# Minibinder design against a Muribaculaceae ferric uptake regulation protein

The target is the ferric uptake regulation protein from Muribaculaceae.

Target sequence: MTDDKQKLAAKNMLDTYLKAHRLRRTPERYVVLDKVSEATRPFGVDEIVQAVAEEGFLLSRTTVYSTLALFVKCGIVRMHRFGTSKSAKYERASIADGLIHLICSQCGKVKEVKDPALTASVTNRSYSAFHPAHSCLYVYGTCSTCSRKNRKTRKSEKTTHNTNKKK

Starting binder sequence: SQDRRNLRILLRKLRRKLREERVSRRKQRRAVRKARRRFRRILRALKRGKSYKFRVRFSDGTEVFVMVPLKGFKHVKVFVVRWN

Modelled complex:
Amino acid sequence: MTDDKQKLAAKNMLDTYLKAHRLRRTPERYVVLDKVSEATRPFGVDEIVQAVAEEGFLLSRTTVYSTLALFVKCGIVRMHRFGTSKSAKYERASIADGLIHLICSQCGKVKEVKDPALTASVTNRSYSAFHPAHSCLYVYGTCSTCSRKNRKTRKSEKTTHNTNKKK
Amino acid sequence: SQDRRNLRILLRKLRRKLREERVSRRKQRRAVRKARRRFRRILRALKRGKSYKFRVRFSDGTEVFVMVPLKGFKHVKVFVVRWN
């Protein structure tokens, strides 16, 4: 799907949601939507505030936050609370729904793996008394860097403990 | 003059977006007319360090939003929104 088609689809999702819920249209929401539609990686509120400000539009952090919350409700973006992150990250649903997110529980590093077939199979399964709409996959574990640190920390503690005994 | 160049830029971007969105000629003329009426207010806002926004609402629920940022008229955004 081309960028223009993706932007149109996102705009239609927003407009449909606003109409269905009798919400007013504001131009600030479309400014934020343009920036969201350009994003290729997960982003936070401050990144959107900065991107909009670089074009000369000053939107409050609160306005951007409430707009992204609206976009989550519309299905335009997915919100991620990666385990060690202190703030939410957002990702376009068209990207997020096809990814496996590998999250290191120790350092919070996130690696994204494309697997739209697996993600679709999770969403398209039959579930008892349930109609799935979308899914996001998160796999928590330990990255190689943290695994090596754990081995070094164990060796260092064992060495330090033995040294202290000799005192 | 710079004002005349800036007005030309504003109207060109507005017309281009309206044609791209297949807005009727009648709606285009009304939107252009409002942009001309607002032009001096836009200039005043930019001199005061403020962006400027306005909309044109039509009876069929179509709305045209025009936003002029602090960077000036080369970065004008136009949004056309329709209810289904």

All structures are models, and every effect on binding is predicted from them rather than measured.

## Trial 1

The binder replacements E20R, L70N and R82N have a positive predicted effect, and the variant becomes the parent sequence. Loop residue N70 keeps the backbone hydrogen bond that L70 makes with target G56, a bond that needs no particular side chain. Helix position 20 stays off the interface, and loop position 82 still only grazes target R25. Binder K71 gains contact with target G56, and a backbone hydrogen bond to target K19 shifts from N84 to W83. These small changes do not clearly explain the gain.

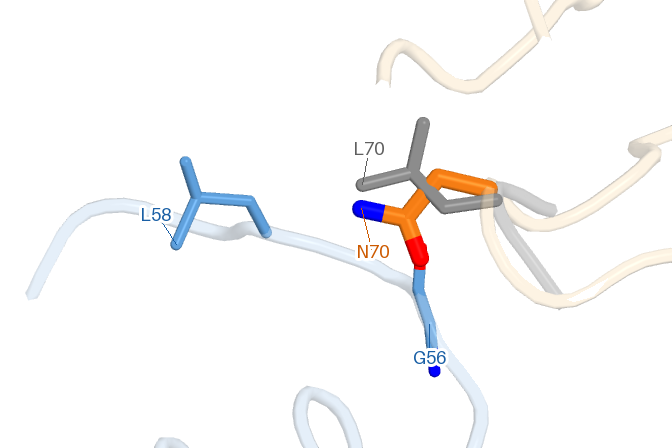
L70N near target G56 and L58, with the old side chain in gray, the new one in orange and target residues in blue. Here and below, any dashes link polar atoms that lie close in one sampled model; the description keeps to bonds found in a majority of the models.

## Trial 2

For M67L, P69L and K71L, the predicted effect is strongly negative, and the parent sequence is kept. The variant cannot be placed reliably on the target. In the parent sequence, M67 in strand 2 covers a hydrophobic patch of target P27, V31 and F57. In the following loop, P69 rests against target G56 and F57, and K71 lies beside the acidic target residues E54 and E55. Branching at 67, lost proline rigidity or lost charge could each contribute.

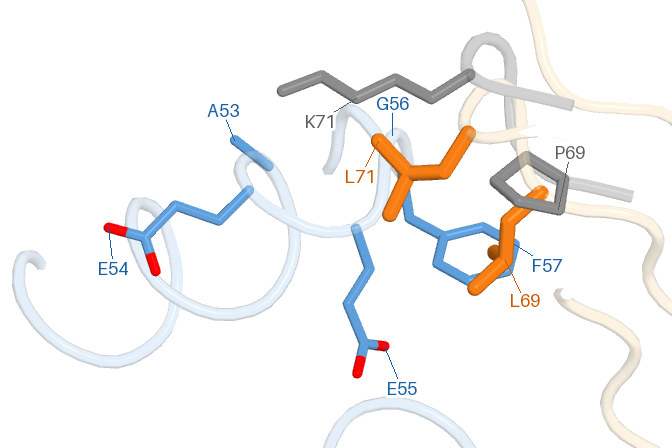
K71L and P69L overlaid on the parent pose, near target E54, E55, G56 and F57.

## Trial 3

F65V, M67I, V68M and H75R also give a large negative predicted effect and are dropped. No dependable binding arrangement emerges. F65 in strand 2 normally lies against target R25 and P27, and the shorter, branched side chains at 65 and 67 may not reach the target surface. V68 and H75 have more peripheral contacts, with target F57 and E55 respectively.

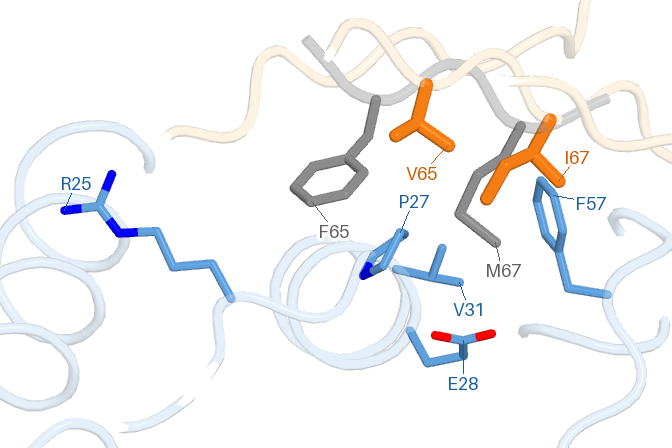
M67I and F65V with target R25, P27, V31 and F57.

## Trial 4

The predicted effect of K53I, K71R and H75L is negative, so the parent sequence stands. In strand 1, I53 trades a salt bridge with target E28 for nonpolar contact with target P27. R71 keeps the lysine's contacts and adds a hydrogen bond to the backbone of target E54, while L75 still touches target E55. The lost charge pair is a plausible cause, though it is not tested alone.

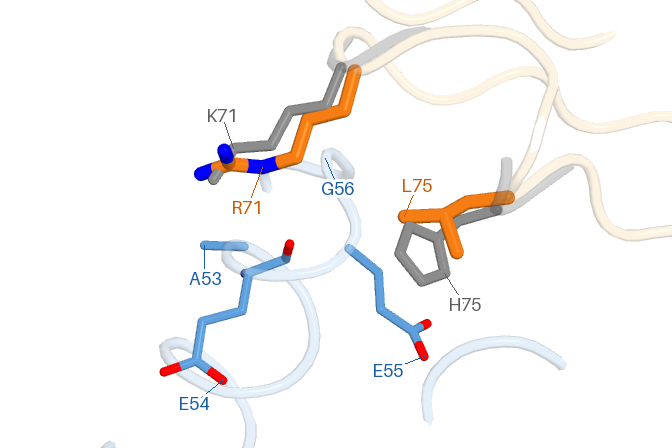
K71R and H75L beside target E54, E55 and G56.

## Trial 5

R55I with W83D has a positive predicted effect and gives the new parent sequence. In strand 1, R55 sits close to the like-charged target R24, whereas I55 is neutral and rests against target P27. Near the C-terminus, D83 gives up the tryptophan's packing against target L18, K19 and R25, but keeps the backbone hydrogen bond to K19 and forms a salt bridge with R25. Binder F65 also gains contact with target T26 and Y30. Both replacements appear to suit this basic region, although their contributions cannot be separated.

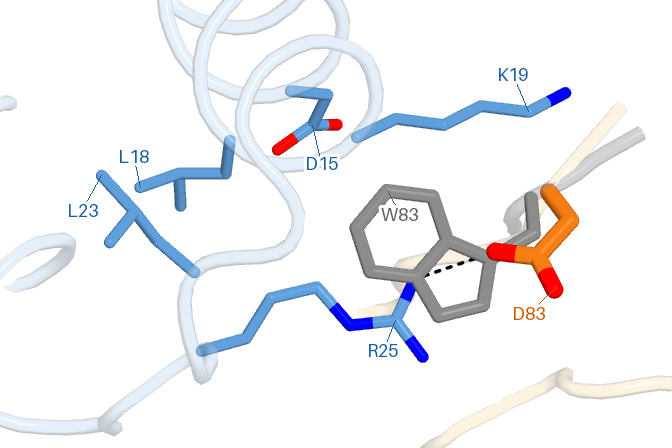
W83D among target L18, K19 and R25.

## Trial 6

With F65A and P69N, the predicted effect is large and negative, and neither is retained. The model finds no convincing placement. Alanine removes the ring that spans target R25, T26, P27 and Y30, and asparagine puts a more flexible, polar residue beside target G56 and F57. Either could weaken the fit.

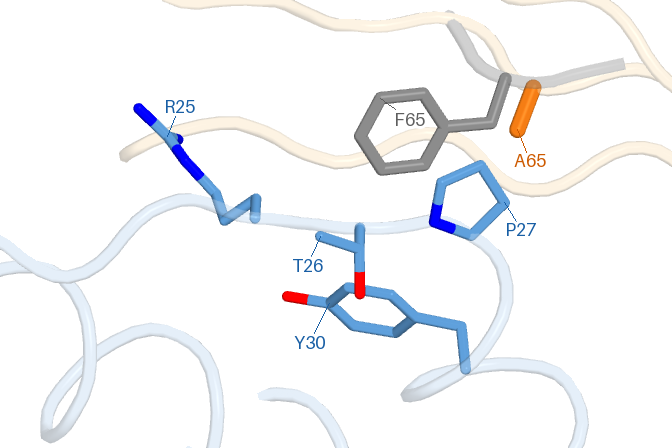
F65A facing target R25, T26, P27 and Y30.

## Trial 7

I55L, E63D and V81L are negative in predicted effect, leaving the parent sequence unchanged. D63 in strand 2 preserves the salt bridge with target R25, and L81 in strand 3 still touches target R25 and Y30, adding a backbone hydrogen bond to R25. However, L55 loses target P27, F65 loses target T26 and Y30, and F79 loses target D34. Even these conservative replacements seem to loosen the packing.

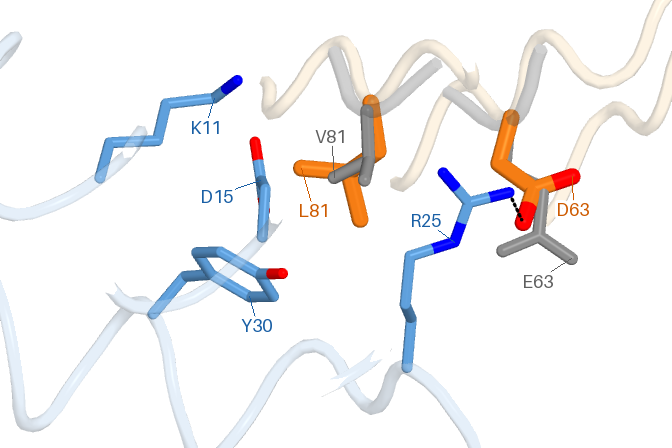
V81L and E63D near target R25 and Y30.

## Trial 8

A strongly negative predicted effect follows K53R, M67V, K71R and F79L, and the set is discarded. The binding geometry becomes uncertain. Both arginines preserve charge, whereas V67 and L79 shrink central hydrophobic side chains. F79 in strand 3 normally contacts target Y30, V31 and D34, next to the patch under M67, so reduced coverage is a reasonable explanation.

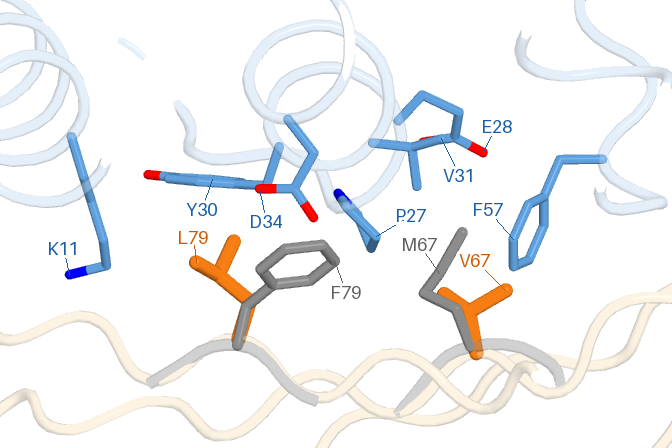
M67V and F79L superimposed on the parent pose, with target P27, Y30, V31, D34 and F57.

## Trial 9

For N6D, K34L, F54L and H75N, the predicted effect is positive, and all are carried into the parent sequence. Binder positions 6 and 34, in the helices, and 54, in strand 1, make no persistent target contact before or after. Loop residue H75 brushes target E55 and F57, and N75 brushes only F57. The contacts do not explain the improvement.

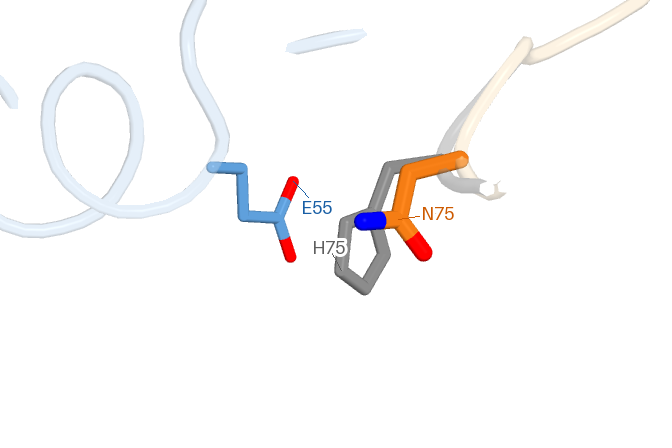
H75N near target E55.

## Trial 10

K53F, F65T and F79L produce a large negative predicted effect and are not adopted. F53 touches target P27, E28, V31 and F57 but cannot form the salt bridge with E28. T65 keeps only target P27, losing R25 and Y30, and L79 trades target V31 and D34 for K11 while keeping Y30. Binder M67 also loses target V31, and G61 loses its backbone hydrogen bond to target R25. The new ring apparently cannot offset these losses.

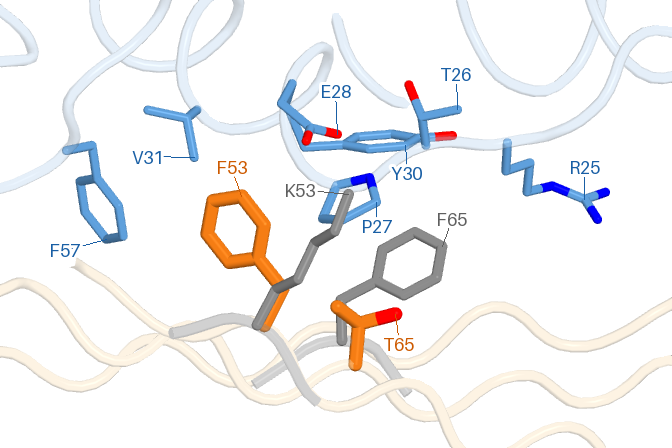
K53F and F65T with target R25, P27, E28, Y30, V31 and F57.

## Trial 11

The predicted effect of S51D, N70S, N75V and F79L is strongly negative, and the parent sequence remains. The variant has no well-defined position on the target. Loop residues S51 and N75 have only marginal contacts, and N70 bonds to target G56 through its backbone. Suspicion therefore falls on losing the F79 ring beside target Y30 and V31, although the loop replacements may contribute.

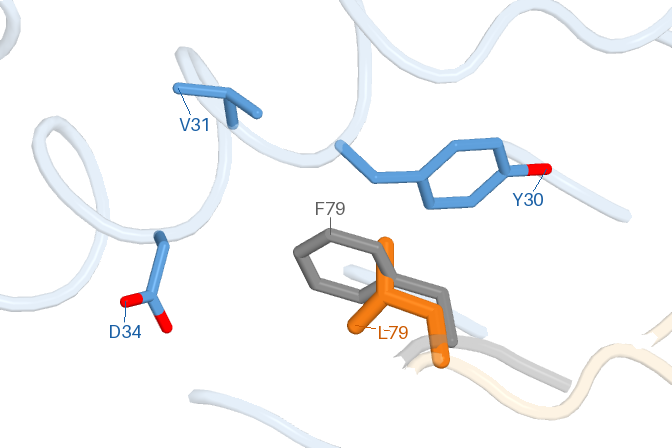
F79L opposite target Y30, V31 and D34.

## Trial 12

E63L and M67K are set aside, as their predicted effect is large and negative. The complex cannot be modelled with confidence. L63 removes an acidic partner of target R25, and K67 brings a charge to the nonpolar surface of target P27, V31 and F57. Both appear chemically mismatched.

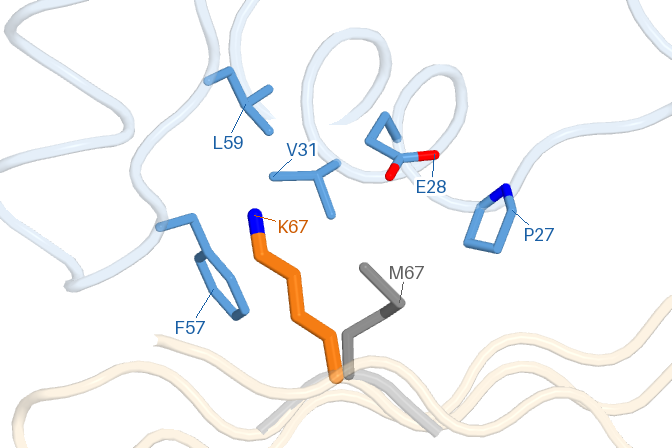
M67K overlaid on the parent pose, near target P27, V31 and F57.

## Trial 13

I55L, M67Y and K77Y have a strongly negative predicted effect and are not kept. Again, no reliable arrangement is found. K77 in strand 3 normally forms salt bridges with target D34 and E55 and lies against target F57, and tyrosine cannot supply that charge. Y67 may be too bulky or rigid for the methionine's site, and L55 may give up target P27, as in trial 7.

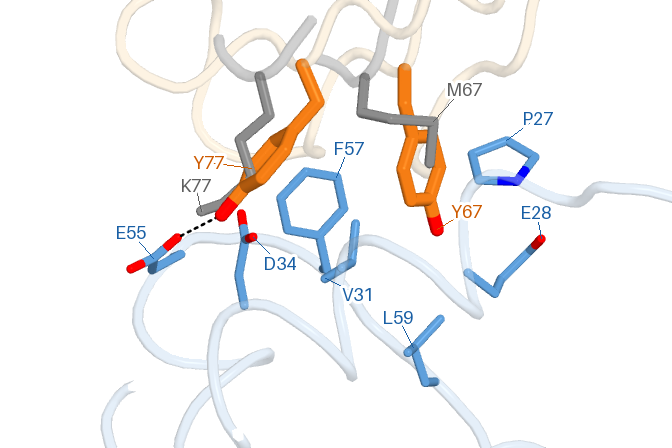
M67Y and K77Y near target P27, V31, D34, E55 and F57.

## Trial 14

With S51I, F65M and N70V, the predicted effect is negative, and the parent sequence is retained. M65 keeps contact with target R25, P27 and Y30. I51 gains firmer contact with target F57, and V70 keeps the backbone bond to target G56 while reaching L58. Binder F79 loses target D34, but contacts otherwise grow, so they explain the result poorly. Methionine may fit less closely than a flat ring.

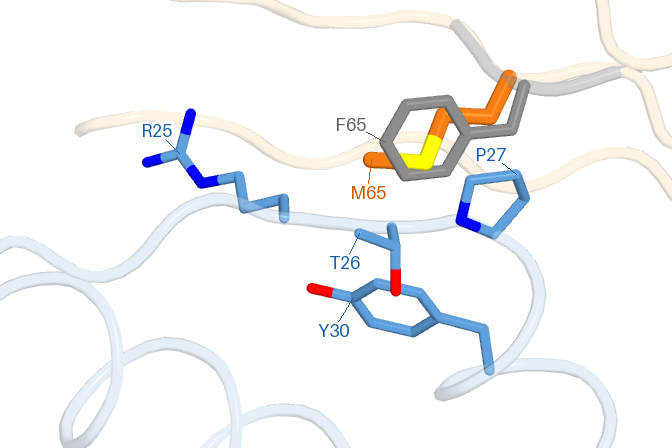
F65M against target R25, P27 and Y30.

## Trial 15

The combination I55L, K71R, F79M and N84L is strongly negative in predicted effect and is dropped. L55 leaves target P27 and only skims R24. M79 retains target Y30 but loses V31 and D34. R71 keeps its hydrogen bond to the backbone of target E54 but loses contact with E55. L84 touches target D15 and no longer bonds to K19. The cost is probably spread across these sites.

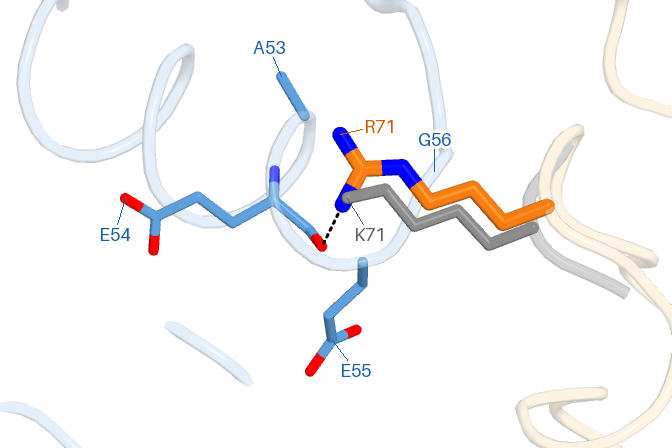
K71R beside target E54, E55 and G56.

## Trial 16

E63A, M67Q, V80T and N82Q yield a large negative predicted effect, so the parent sequence stays. A63 loses its salt bridge and packing with target R25. Binder G61 also loses its hydrogen bond to that residue, although binder R57 gains one to its backbone. Q67 still meets target P27, V31 and F57, but its polar amide probably suits them poorly. T80 keeps the backbone bond to target K11, and Q82 remains marginal.

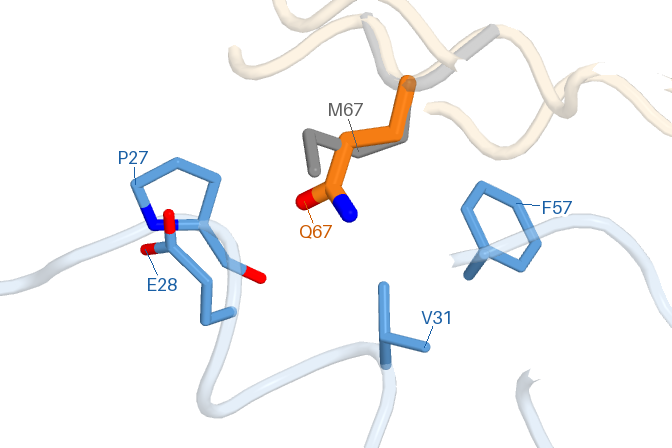
M67Q with target P27, V31 and F57.

## Trial 17

For G49L, F65Y and N82L, the predicted effect is strongly negative, and none is carried forward. The binder's placement is unresolved. Loop residues G49 and N82 only graze target L58 and R25 respectively. The added hydroxyl of Y65 may crowd the site between target R25, P27 and Y30, but losing the flexibility of G49 could also distort the binder.

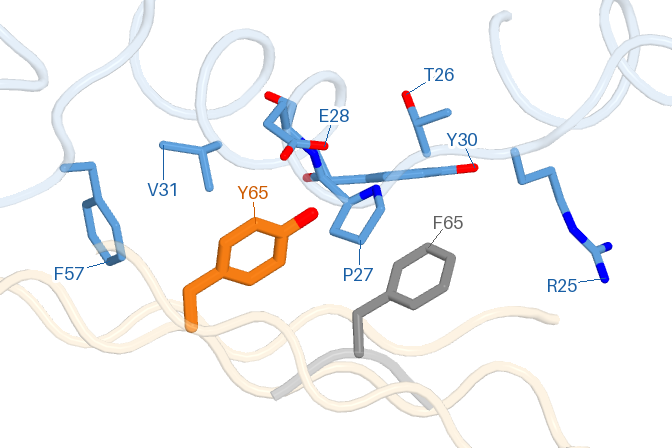
F65Y superimposed on the parent pose, near target R25, P27 and Y30.

## Final design and target preferences

The best design combines the replacements from trials 1, 5 and 9. Its predicted binding is far better than that of the starting binder, and its interface is modelled with confidence.

Final binder sequence: SQDRRDLRILLRKLRRKLRRERVSRRKQRRAVRLARRRFRRILRALKRGKSYKLIVRFSDGTEVFVMVPNKGFKNVKVFVVNDN

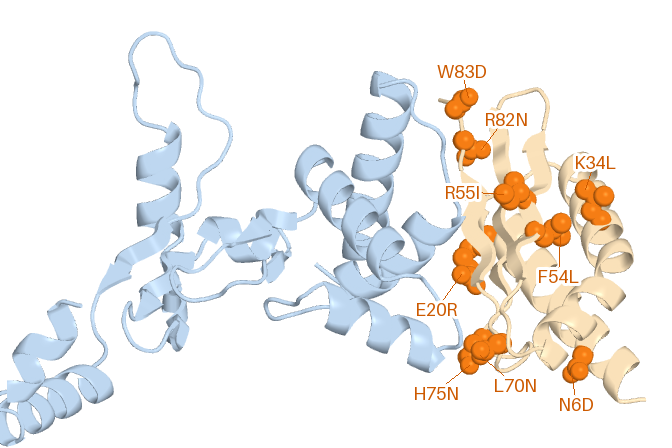
The final complex, with the target in pale blue, the binder in pale orange and side chains that differ from the start as orange spheres.

The predictions favor a hydrophobic strand face over target P27, Y30, V31 and F57, with phenylalanine at binder positions 65 and 79 and methionine at 67, flanked by I55, P69 and V81. Every variant that alters 65, 67 or 79 fares worse, though always alongside other replacements.

Around this core, the predictions favor complementary charges: binder E63 and D83 for target R25, K53 for target E28, K77 for target D34 and E55, and K71 near target E54. Binder G61, N70, V80 and N84 add backbone hydrogen bonds to target R25, G56, K11 and K19, respectively.

The models argue against shrinking or reshaping the core side chains, placing polar groups on the hydrophobic patch, trading the flanking salt bridges for nonpolar contact, or putting a positive charge near target R24.